# Two Helices Against a Cyclic Nucleotide-Binding Domain

A lysine stands out on this target. It sits on a strand beside a mostly greasy surface, with a glutamate close by, so a binder must deal with charge and grease side by side. The target is a cyclic nucleotide-binding domain-containing protein from Candidatus Desantisbacteria, and the binder is a small protein built mainly from two helices. Every structure and every ranking here is computed; no affinity was measured.

Target sequence: MAKKKSFTDISSVELHNLDAVLRGINFLAQFNLGELEKLIFRLKKISFKKGKTVVKEGEPGDSFYFISKGKVGVWIKKGLSKSLIRHLGPGEYFGEMALLTGSHRTATIIVEEDAEFFVLSKDNFREILLGNPFLMDMIMQTSEKRKTELIMEKGK

Starting design: MSEEEESEEERDERFLELLEQLYDLVQEFKRRKDDLSPEEKREYRREFRRMLREFLREARRLQ

Backbone model:
């Protein structure tokens, strides 16, 4: 990621490209035709204006979000304030952590630029995305990276 | 501009545009399905699957 700590022993261009391209291309490219058909039929689209909260830390997770337009900030509570972890933009997703663990949202997502999301329910997320072993592995890897990022930020 | 000069952002935008087109086709079908004959529904499904195959071909070509 260009905004993350550089992995300087490996080409930073290579790392940057992998995160952006693989999340957009690999995510969708790994579906077979039937899986992609199910996904498209079950997606909903929702729009949020700048400043709106999409999910709140501590609430139950019920949906998975894929960003088609706009930009969001990922925030966590630190005492009486909040801390920005990262930004997410088109082609990226969020909300997977709570659905993978069956627990609550681990961060608050706030819209920074008017945004549009494709949204998948908890049940559809599990059926379609976790039913594909390669997609499951990709989503698990992203979730673990984000979990580590949250732990590091809380320890500051 | 050659395809070798396409940025990651341009590729993501193209995939998102294709995804949007697929989504819009599905919404149009859902909106009209009660007014469609069985043959018309089959034509929608045929077109949708053609677009899905094109989308997957493009996604896999760029990997």
């Amino acid at each position: 990621m260009a905004k993350k700590k550089s992995f300087t022993d490996i080409s930073s261009v290579e790392l940057h490209n992998l995160d952006a391209v693989l999340r957009g291309i690999n995510f969708l490219a790994q579906f077979n035709l039937g899986e992609l058909e199910k996904l498209i039929f079950r997606l909903k689209k929702i729009s949020f204006k700048k400043g709106k909260t999409v999910v709140k830390e501590g609430e139950p997770g019920d949906s998975f979000y894929f960003i088609s337009k706009g930009k969001v900030g990922v925030w966590i509570k630190k005492g009486l304030s909040k801390s920005l972890i990262r930004h997410l933009g088109p082609g990226e997703y969020f909300g997977e952590m709570a659905l993978l663990t069956g627990s609550h949202r681990t961060a608050t997502i706030i819209v920074e630029e008017d945004a549009e999301f494709f949204v998948l329910s908890k049940d559809n997320f599990r059926e379609i995305l976790l039913g594909n072993p390669f997609l499951m592995d990709m989503i698990m890897q992203t979730s673990e990276k984000r979990k580590t990022e949250l732990i590091m930020e809380k320890g500051k | 501009m050659s395809e070798e000069e396409e940025s990651e952002e341009e590729r993501d935008e193209r995939f998102l545009e294709l995804l949007e087109q697929l989504y819009d086709l599905v919404q149009e079908f859902k909106r009209r399905k009660d007014d469609l004959s069985p043959e018309e529904k089959r034509e929608y499904r045929r077109e949708f699957r053609r677009m899905l195959r094109e989308f997957l071909r493009e996604a896999r070509r760029l990997q």

The lysine is the target's Lys45, and the glutamate is its Glu116. In the starting model, helix 1 of the binder runs past them towards the target's Val21 and Ile25, while helix 2 covers the target's Leu33, Leu36 and Glu37. Each round below is judged against the running best, which at first is the starting design.

## The lysine corner and the helix 2 pocket

Problem 1. p.Glu20Val changes the middle of helix 1; p.Phe55Met and p.Ala59Gln change the later part of helix 2. How does the trio fare?

Solution. It ranks far lower, and the starting design stays the running best. Before, Glu20 forms a salt bridge with the target's Lys45, though near the like-charged Glu116. Phe55 packs on Leu28 and Leu36, and Ala59 on Ala29. The variant has no reliably predicted placement, so its new contacts can't be read. Valine cannot pair with a lysine's charge, which may contribute, but the three substitutions are not separated.

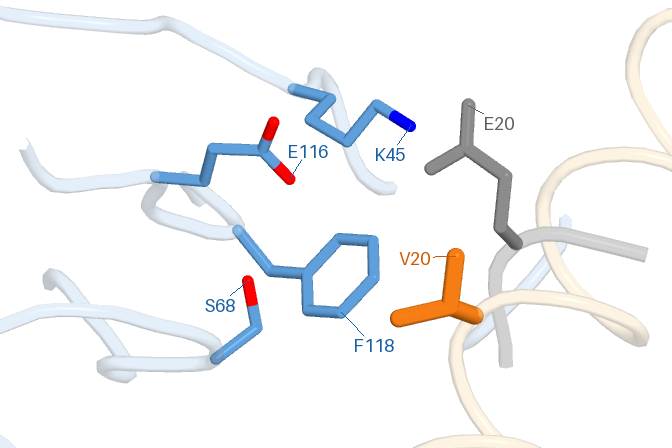
Close-up of p.Glu20Val, old side chain gray and new one orange, with the target's Lys45, Ser68, Glu116 and Phe118 in blue. Only one of the repeated predictions is pictured each time, with dashes for its possible hydrogen bonds; the description keeps to bonds found in a majority of the models.

Problem 2. On helix 1, p.Glu8Gln and p.Leu16Arg are combined with p.Ala59Thr on helix 2. Does the set help?

Solution. By the model it is less likely to bind, so it is dropped. Leu16 had packed on the target's Phe66, Pro90 and Gly91. Arg16 instead hydrogen-bonds to the backbone of Ser68 and packs on Ser68 and Pro90. Thr59 still rests on Ala29, while residue 8 goes from a slight touch on Val21 to none. Trading a greasy side chain for a charged one beside Phe66 is a plausible cost, though the round cannot isolate it.

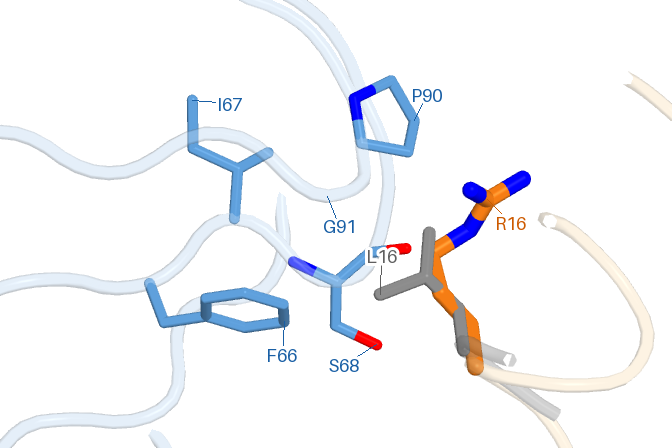
Close-up of p.Leu16Arg with the target's Phe66, Ile67, Ser68, Pro90 and Gly91.

Problem 3. One substitution, p.Leu56Tyr, falls on the face of helix 2 that meets the target. Can a tyrosine replace the leucine?

Solution. The variant is expected to be a much weaker binder, and the running best is unchanged. Leu56 packs on the target's Leu33 and Leu36. Tyr56 only grazes Ala29, Phe31, Asn32 and Leu33, and the whole binder shifts in the model. Since nothing else changed, the drop belongs to this substitution; the likely reason is that tyrosine is too large and too polar for the leucine's place.

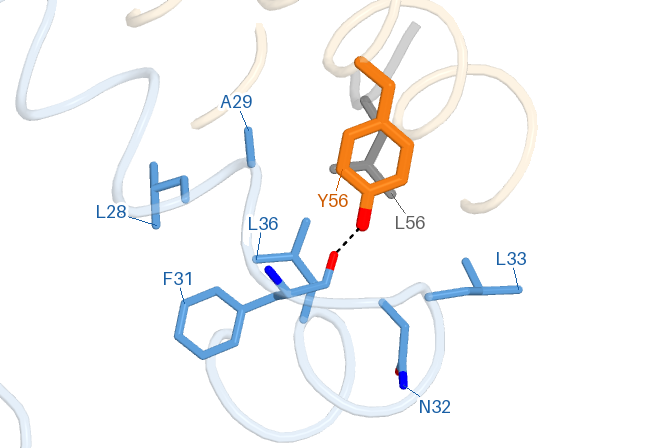
Close-up of p.Leu56Tyr with the target's Leu28, Ala29, Phe31, Asn32, Leu33 and Leu36.

Problem 4. Three helix 1 positions change together: p.Glu20Gln, p.Asp24Gln and p.Lys30Phe. What becomes of the ranking?

Solution. It falls a long way, and the starting design is kept. The old Glu20 has its salt bridge with the target's Lys45, Asp24 lies just within reach of the same lysine, and Lys30 packs on Phe41 and hydrogen-bonds to its backbone. The model cannot place the new complex with confidence. Two negative charges near Lys45 are gone, a reasonable suspect, but p.Lys30Phe may share the blame.

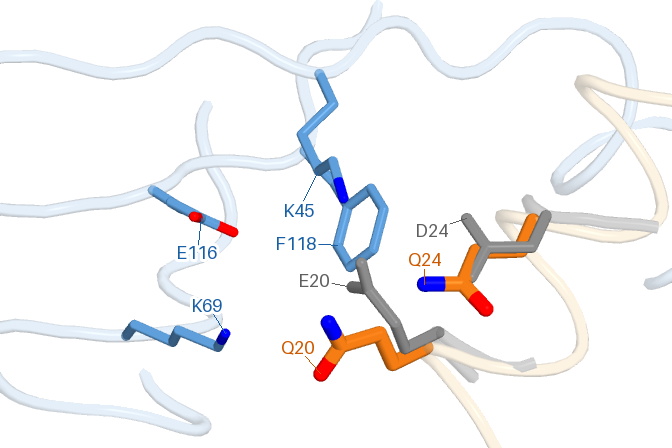
Close-up of p.Glu20Gln and p.Asp24Gln, the variant laid onto the earlier design's pose, with the target's Lys45, Lys69, Glu116 and Phe118.

## The Glu37 edge and the start of helix 1

Problem 5. p.Phe48Glu puts an acid on helix 2 in place of an aromatic ring. Is the ring needed?

Solution. The variant ranks level with the running best, which stays in place. Phe48 packs on the target's Glu37, Ile40 and Phe41; Glu48 keeps only Glu37, a like charge, and the salt bridge from Arg49 to Glu37 disappears. Elsewhere, Phe15 gains packing on Leu28, and Arg60 a hydrogen bond to the backbone of Ala29. These gains may offset the losses.

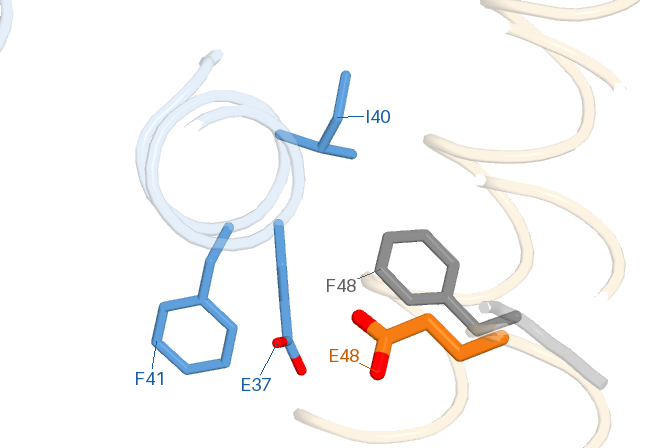
Close-up of p.Phe48Glu with the target's Glu37, Ile40 and Phe41.

Problem 6. p.Asp12Leu, early in helix 1, swaps a charged side chain for a greasy one. What follows?

Solution. The variant ranks higher and becomes the running best. Asp12 made only slight contact with the target's Val21, Gly24 and Pro90. Leu12 packs on Val21, Ile25 and Gly91, while Glu8 gains packing on Leu18 and Leu16 gives up Gly91. This is a lone substitution, so the gain is its own, probably because a greasy side chain suits greasy neighbors better than an acid does.

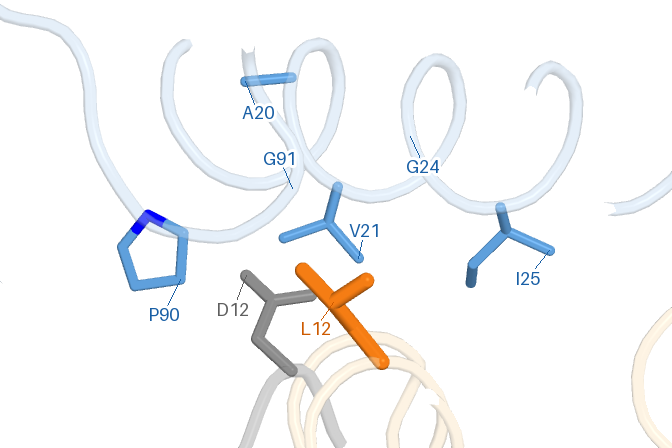
Close-up of p.Asp12Leu with the target's Ala20, Val21, Gly24, Ile25, Pro90 and Gly91.

Problem 7. With Leu12 in place, p.Glu8Leu and p.Arg11Met alter helix 1 and p.Ala59Trp alters helix 2. Do larger greasy surfaces add more?

Solution. This trio is expected to be a weaker binder, and it is set aside. Leu8 packs on the target's Leu18 and Leu22, just as Glu8 did. Met11 loses the contact Arg11 had with Ile25. Trp59 reaches Ile25 and Asn26 as well as Ala29. More contact at position 59 therefore does not rescue the set, and the contacts do not show which substitution costs most.

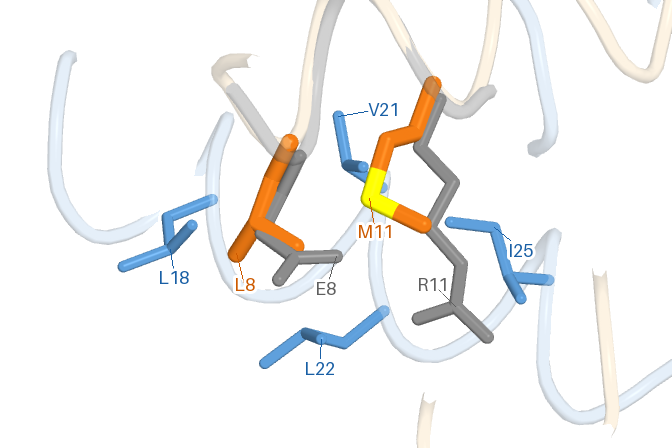
Close-up of p.Glu8Leu and p.Arg11Met with the target's Leu18, Val21, Leu22 and Ile25.

Problem 8. p.Glu6Met lies in the loop before helix 1, p.Phe15Ile in that helix and p.Lys30Met near its end. Where does this combination land?

Solution. It is more likely to bind, by the model, and all three substitutions are carried forward. Residue 6 meets no target residue before or after. Ile15 packs on the target's Ile25 as Phe15 did. Met30 gives up the hydrogen bond to the backbone of Phe41 and keeps a light touch there. Asp24 gains a salt bridge with Lys45, and Arg60 packs on Ala29. That new charge pairing may help, but no single substitution can claim the gain.

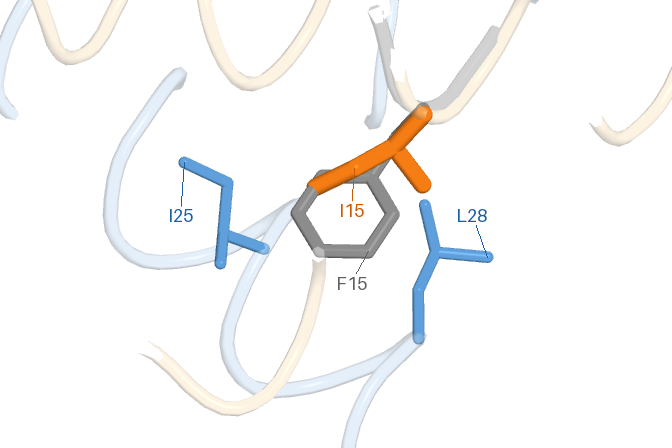
Close-up of p.Phe15Ile with the target's Ile25 and Leu28.

## The Leu33 and Leu36 pocket and the lysine strand

Problem 9. p.Glu8Val on helix 1 joins p.Leu52Trp and p.Leu56Tyr on helix 2. How does the pocket respond?

Solution. The trio ranks far lower, leaving the running best as it was. Trp52 still packs on the target's Leu33 and Leu36 and adds Asn32, but loses Glu37. Tyr56 again swaps solid packing on the two leucines for a graze, now on Ala29. Val8 touches Leu18 only slightly. The binder shifts, and Arg11, Leu12 and Leu16 each lose a contact. Tyrosine's poor fit at position 56, seen alone earlier, probably accounts for part of this; the shares of the other two remain unknown.

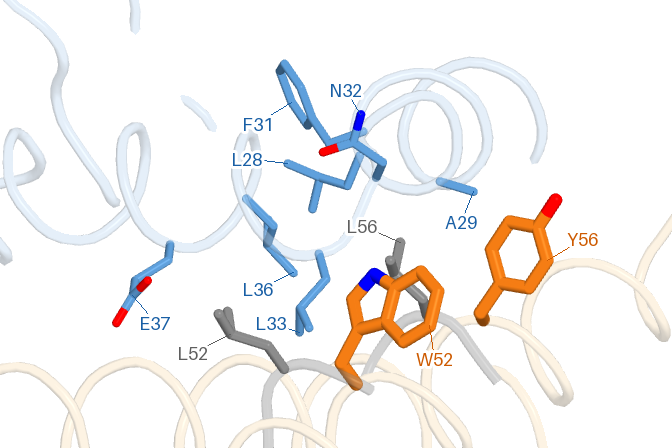
Close-up of p.Leu52Trp and p.Leu56Tyr with the target's Leu28, Ala29, Phe31, Asn32, Leu33, Leu36 and Glu37.

Problem 10. p.Glu8Pro and p.Leu18Met change helix 1, and p.Leu52Ala shortens a side chain on helix 2. Gain or loss?

Solution. A gain: the variant ranks higher and is the new running best. Pro8 packs on the target's Leu18 and Leu22. Residue 18 of the binder faces no target residue either way. Ala52 barely meets Leu33 and Leu36, where Leu52 had packed on both and on Glu37. Phe29 gains Phe41, Leu56 exchanges Leu33 for Phe31, and the Asp24 salt bridge is lost. The contacts do not clearly explain the improvement, and it cannot be assigned to one substitution.

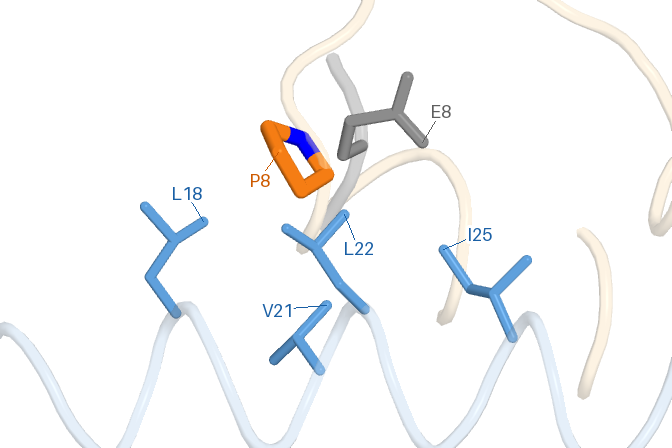
Close-up of p.Glu8Pro with the target's Leu18, Val21, Leu22 and Ile25.

Problem 11. p.Leu16Gln, p.Glu20Trp and p.Tyr23Glu rework the face of helix 1 near the lysine. Can the corner be rebuilt this way?

Solution. The rebuilt version is expected to be a much weaker binder, and it is not kept. Gln16 leaves the target's Phe66, Ser68 and Pro90 for Val21. Trp20 has no steady partner where Glu20 had paired with Lys45 and Lys69. Glu23 forms a salt bridge with Lys45 but loses the tyrosine's packing on Leu43, Lys44, Lys45 and Phe118, and the pose shifts. One acid may not make up for so much lost packing, though three substitutions are in play.

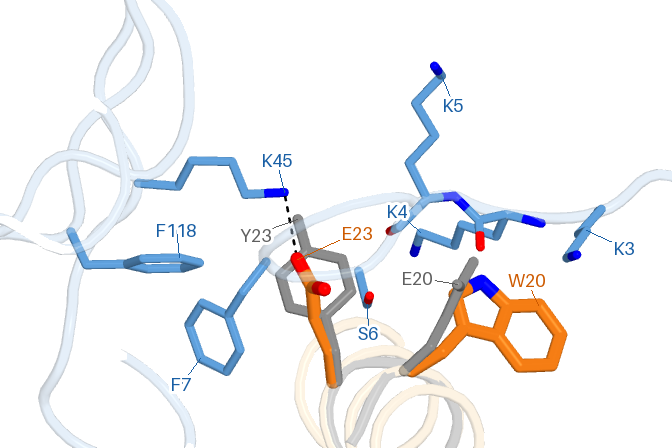
Close-up of p.Tyr23Glu and p.Glu20Trp, the old binder laid onto the new pose, with the target's Lys3, Lys4, Lys5, Ser6, Phe7, Lys45 and Phe118.

## The helix 1 stripe and the outward faces

Problem 12. p.Arg14Lys on helix 1, p.Lys41Glu on helix 2 and p.Leu62Phe in the closing loop are made together. Do they matter?

Solution. The ranking is essentially unchanged, and the running best stays. None of the three positions has a steady target contact before or after, which fits the flat result.

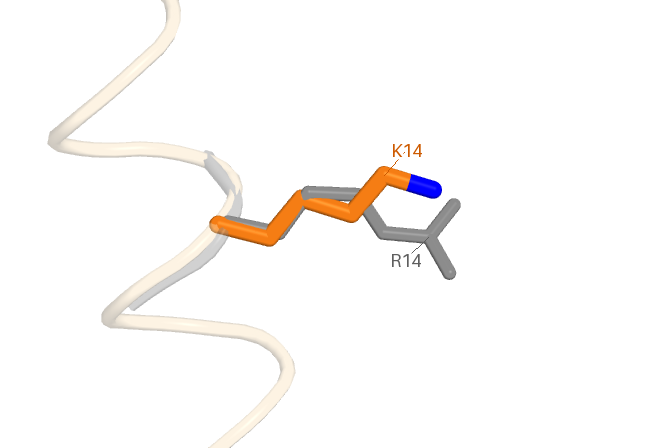
Close-up of p.Arg14Lys, with no target residue close enough to be drawn.

Problem 13. p.Glu17Arg and p.Val26Ala on helix 1 are paired with p.Leu62Phe in the loop. Is a smaller residue 26 enough?

Solution. The variant scarcely moves in rank and is not adopted. Ala26 keeps the target's Phe41 but gives up Ile40, while Phe48 gains Phe41. Positions 17 and 62 stay clear of the target. The new Phe48 contact may cover for the smaller side chain.

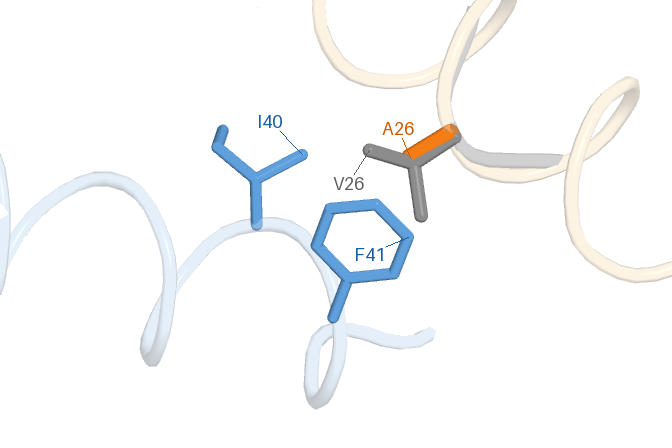
Close-up of p.Val26Ala with the target's Ile40 and Phe41.

Problem 14. p.Leu19Ala and p.Leu22Ile trim or reshape helix 1, and p.Arg45Met removes a charge from helix 2. What is the net effect?

Solution. There is next to none, and the running best holds. Ala19 only brushes the target's Phe118, on which Leu19 packed. Ile22 stays on Ile40. Met45 packs on Glu37 and Phe41 in place of the old salt bridge with Glu37, and Arg49 now pairs with that glutamate, which may replace the lost charge pairing.

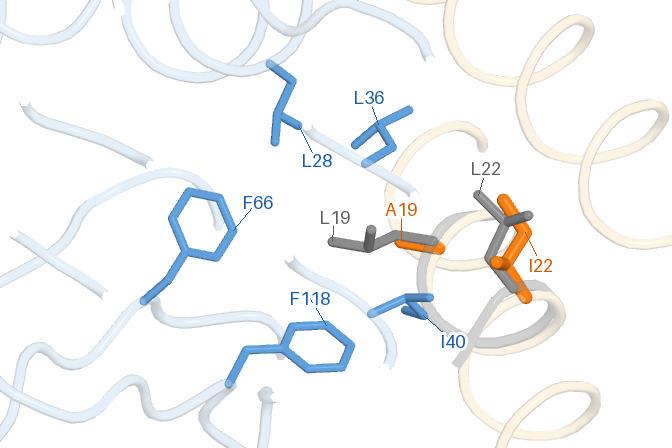
Close-up of p.Leu19Ala and p.Leu22Ile with the target's Leu28, Leu36, Ile40, Phe66 and Phe118.

Problem 15. p.Val26Ala returns, this time alone. Does its effect differ without company?

Solution. It does not: the variant is about as likely to bind, by the model, and the running best remains. Ala26 again keeps the target's Phe41 and loses Ile40. Phe48 gains Phe41, and Arg49 a salt bridge with Glu37. Standing alone, the substitution shows that the model tolerates a smaller side chain here.

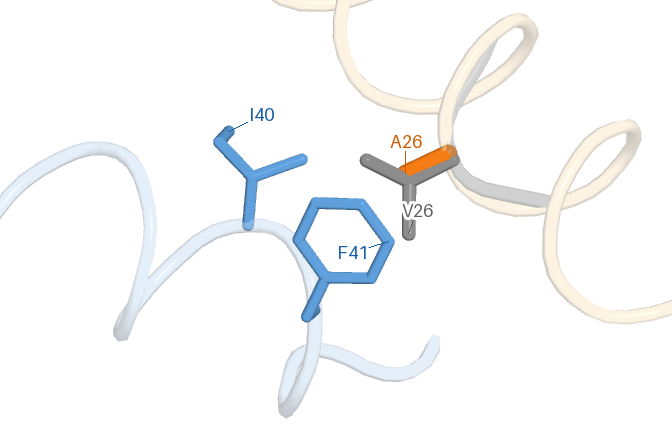
Close-up of p.Val26Ala as a single substitution, with the target's Ile40 and Phe41.

Problem 16. p.Met1Pro alters the first residue, in the leading loop. Does the chain's start count?

Solution. The two designs rank about equally, so nothing is carried forward. Residue 1 has no steady target contact in either, a simple reason for the lack of effect.

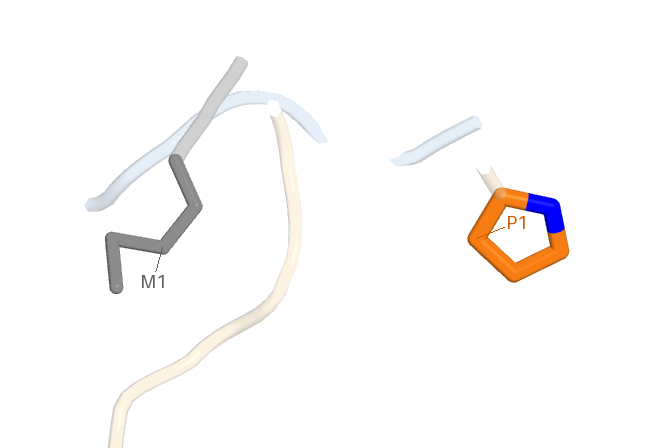
Close-up of p.Met1Pro, the old binder laid onto the new pose, with no target residue close enough to be drawn.

Problem 17. p.Ile15Val and p.Tyr23Phe on helix 1 are joined by p.Phe48Ile on helix 2. Is the tyrosine's hydroxyl essential?

Solution. Apparently not, since the variant ranks alongside the running best, though it does not replace it. Phe23 loses the hydrogen bond to the backbone of the target's Lys45 but keeps all the tyrosine's packing and adds Ile40. Val15 and Ile48 make only slight contact, with Leu28 and Phe41. Asp24 pairs with Lys45 and Arg49 with Glu37. The retained aromatic ring may matter more than the hydroxyl, although the other gains could be compensating.

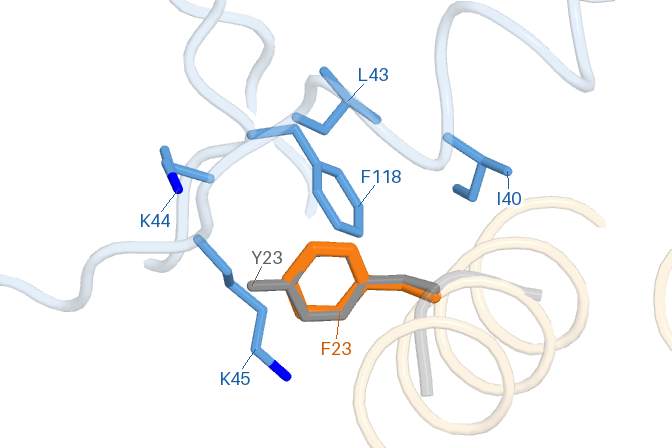
Close-up of p.Tyr23Phe with the target's Ile40, Leu43, Lys44, Lys45 and Phe118.

Problem 18. p.Glu20Asp shortens the acid beside the lysine but keeps its charge. Is the length important?

Solution. Hardly, by the model: the variant ranks about the same, and the running best is retained. Asp20 keeps the salt bridge with the target's Lys45, and the nearby like charge of Glu116, but loses Lys69. Asp24 gains its own salt bridge with Lys45. The preserved negative charge probably explains the steady ranking.

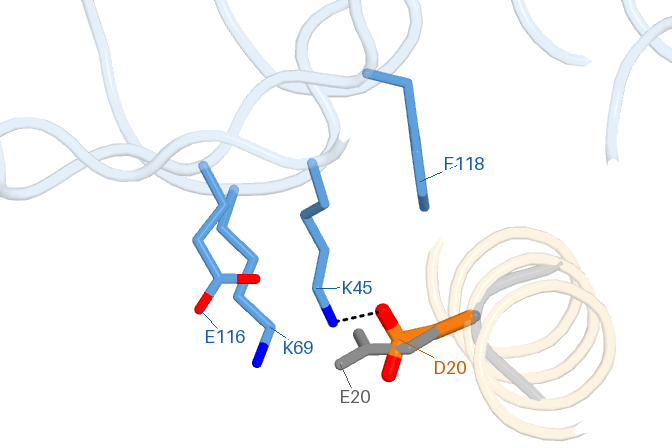
Close-up of p.Glu20Asp with the target's Lys45, Lys69, Glu116 and Phe118.

## The finished interface

The overall best is the design from round 10, which carries p.Glu6Met, p.Glu8Pro, p.Asp12Leu, p.Phe15Ile, p.Leu18Met, p.Lys30Met and p.Leu52Ala. It ranks far higher than the starting design, with a confidently predicted interface.

Final design: MSEEEMSPEERLERILEMLEQLYDLVQEFMRRKDDLSPEEKREYRREFRRMAREFLREARRLQ

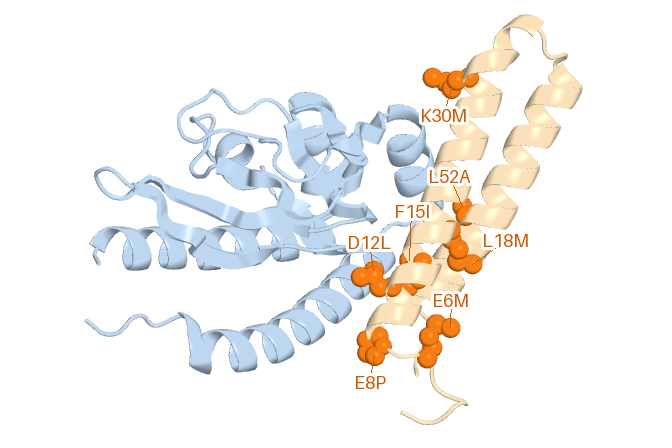
The whole final complex, target pale blue and binder pale orange, with the side chains that differ from the start as orange spheres.

The predictions favor a greasy stripe along helix 1. Leucine at position 12, against the target's Val21, Ile25 and Gly91, has the clearest support because it was tested alone. Leucine at 16 looks worth keeping beside Phe66 and Pro90, since both polar replacements came in losing sets. Next to Lys45, position 20 favors an acid: aspartate serves as well as glutamate, while every uncharged replacement came in a group that fell far. Position 23 seems to want an aromatic ring, with or without the hydroxyl.

On helix 2, leucine at 56 is the firmest requirement, and tyrosine there is the clearest thing to avoid. Position 52 accepts alanine in a winning set. Larger side chains at 59 appeared only in losing sets, so the small alanine is the cautious choice. Positions 26 and 48 tolerate change, and residues that face away from the target offer little to gain. Whether any of these designs binds in reality remains unknown.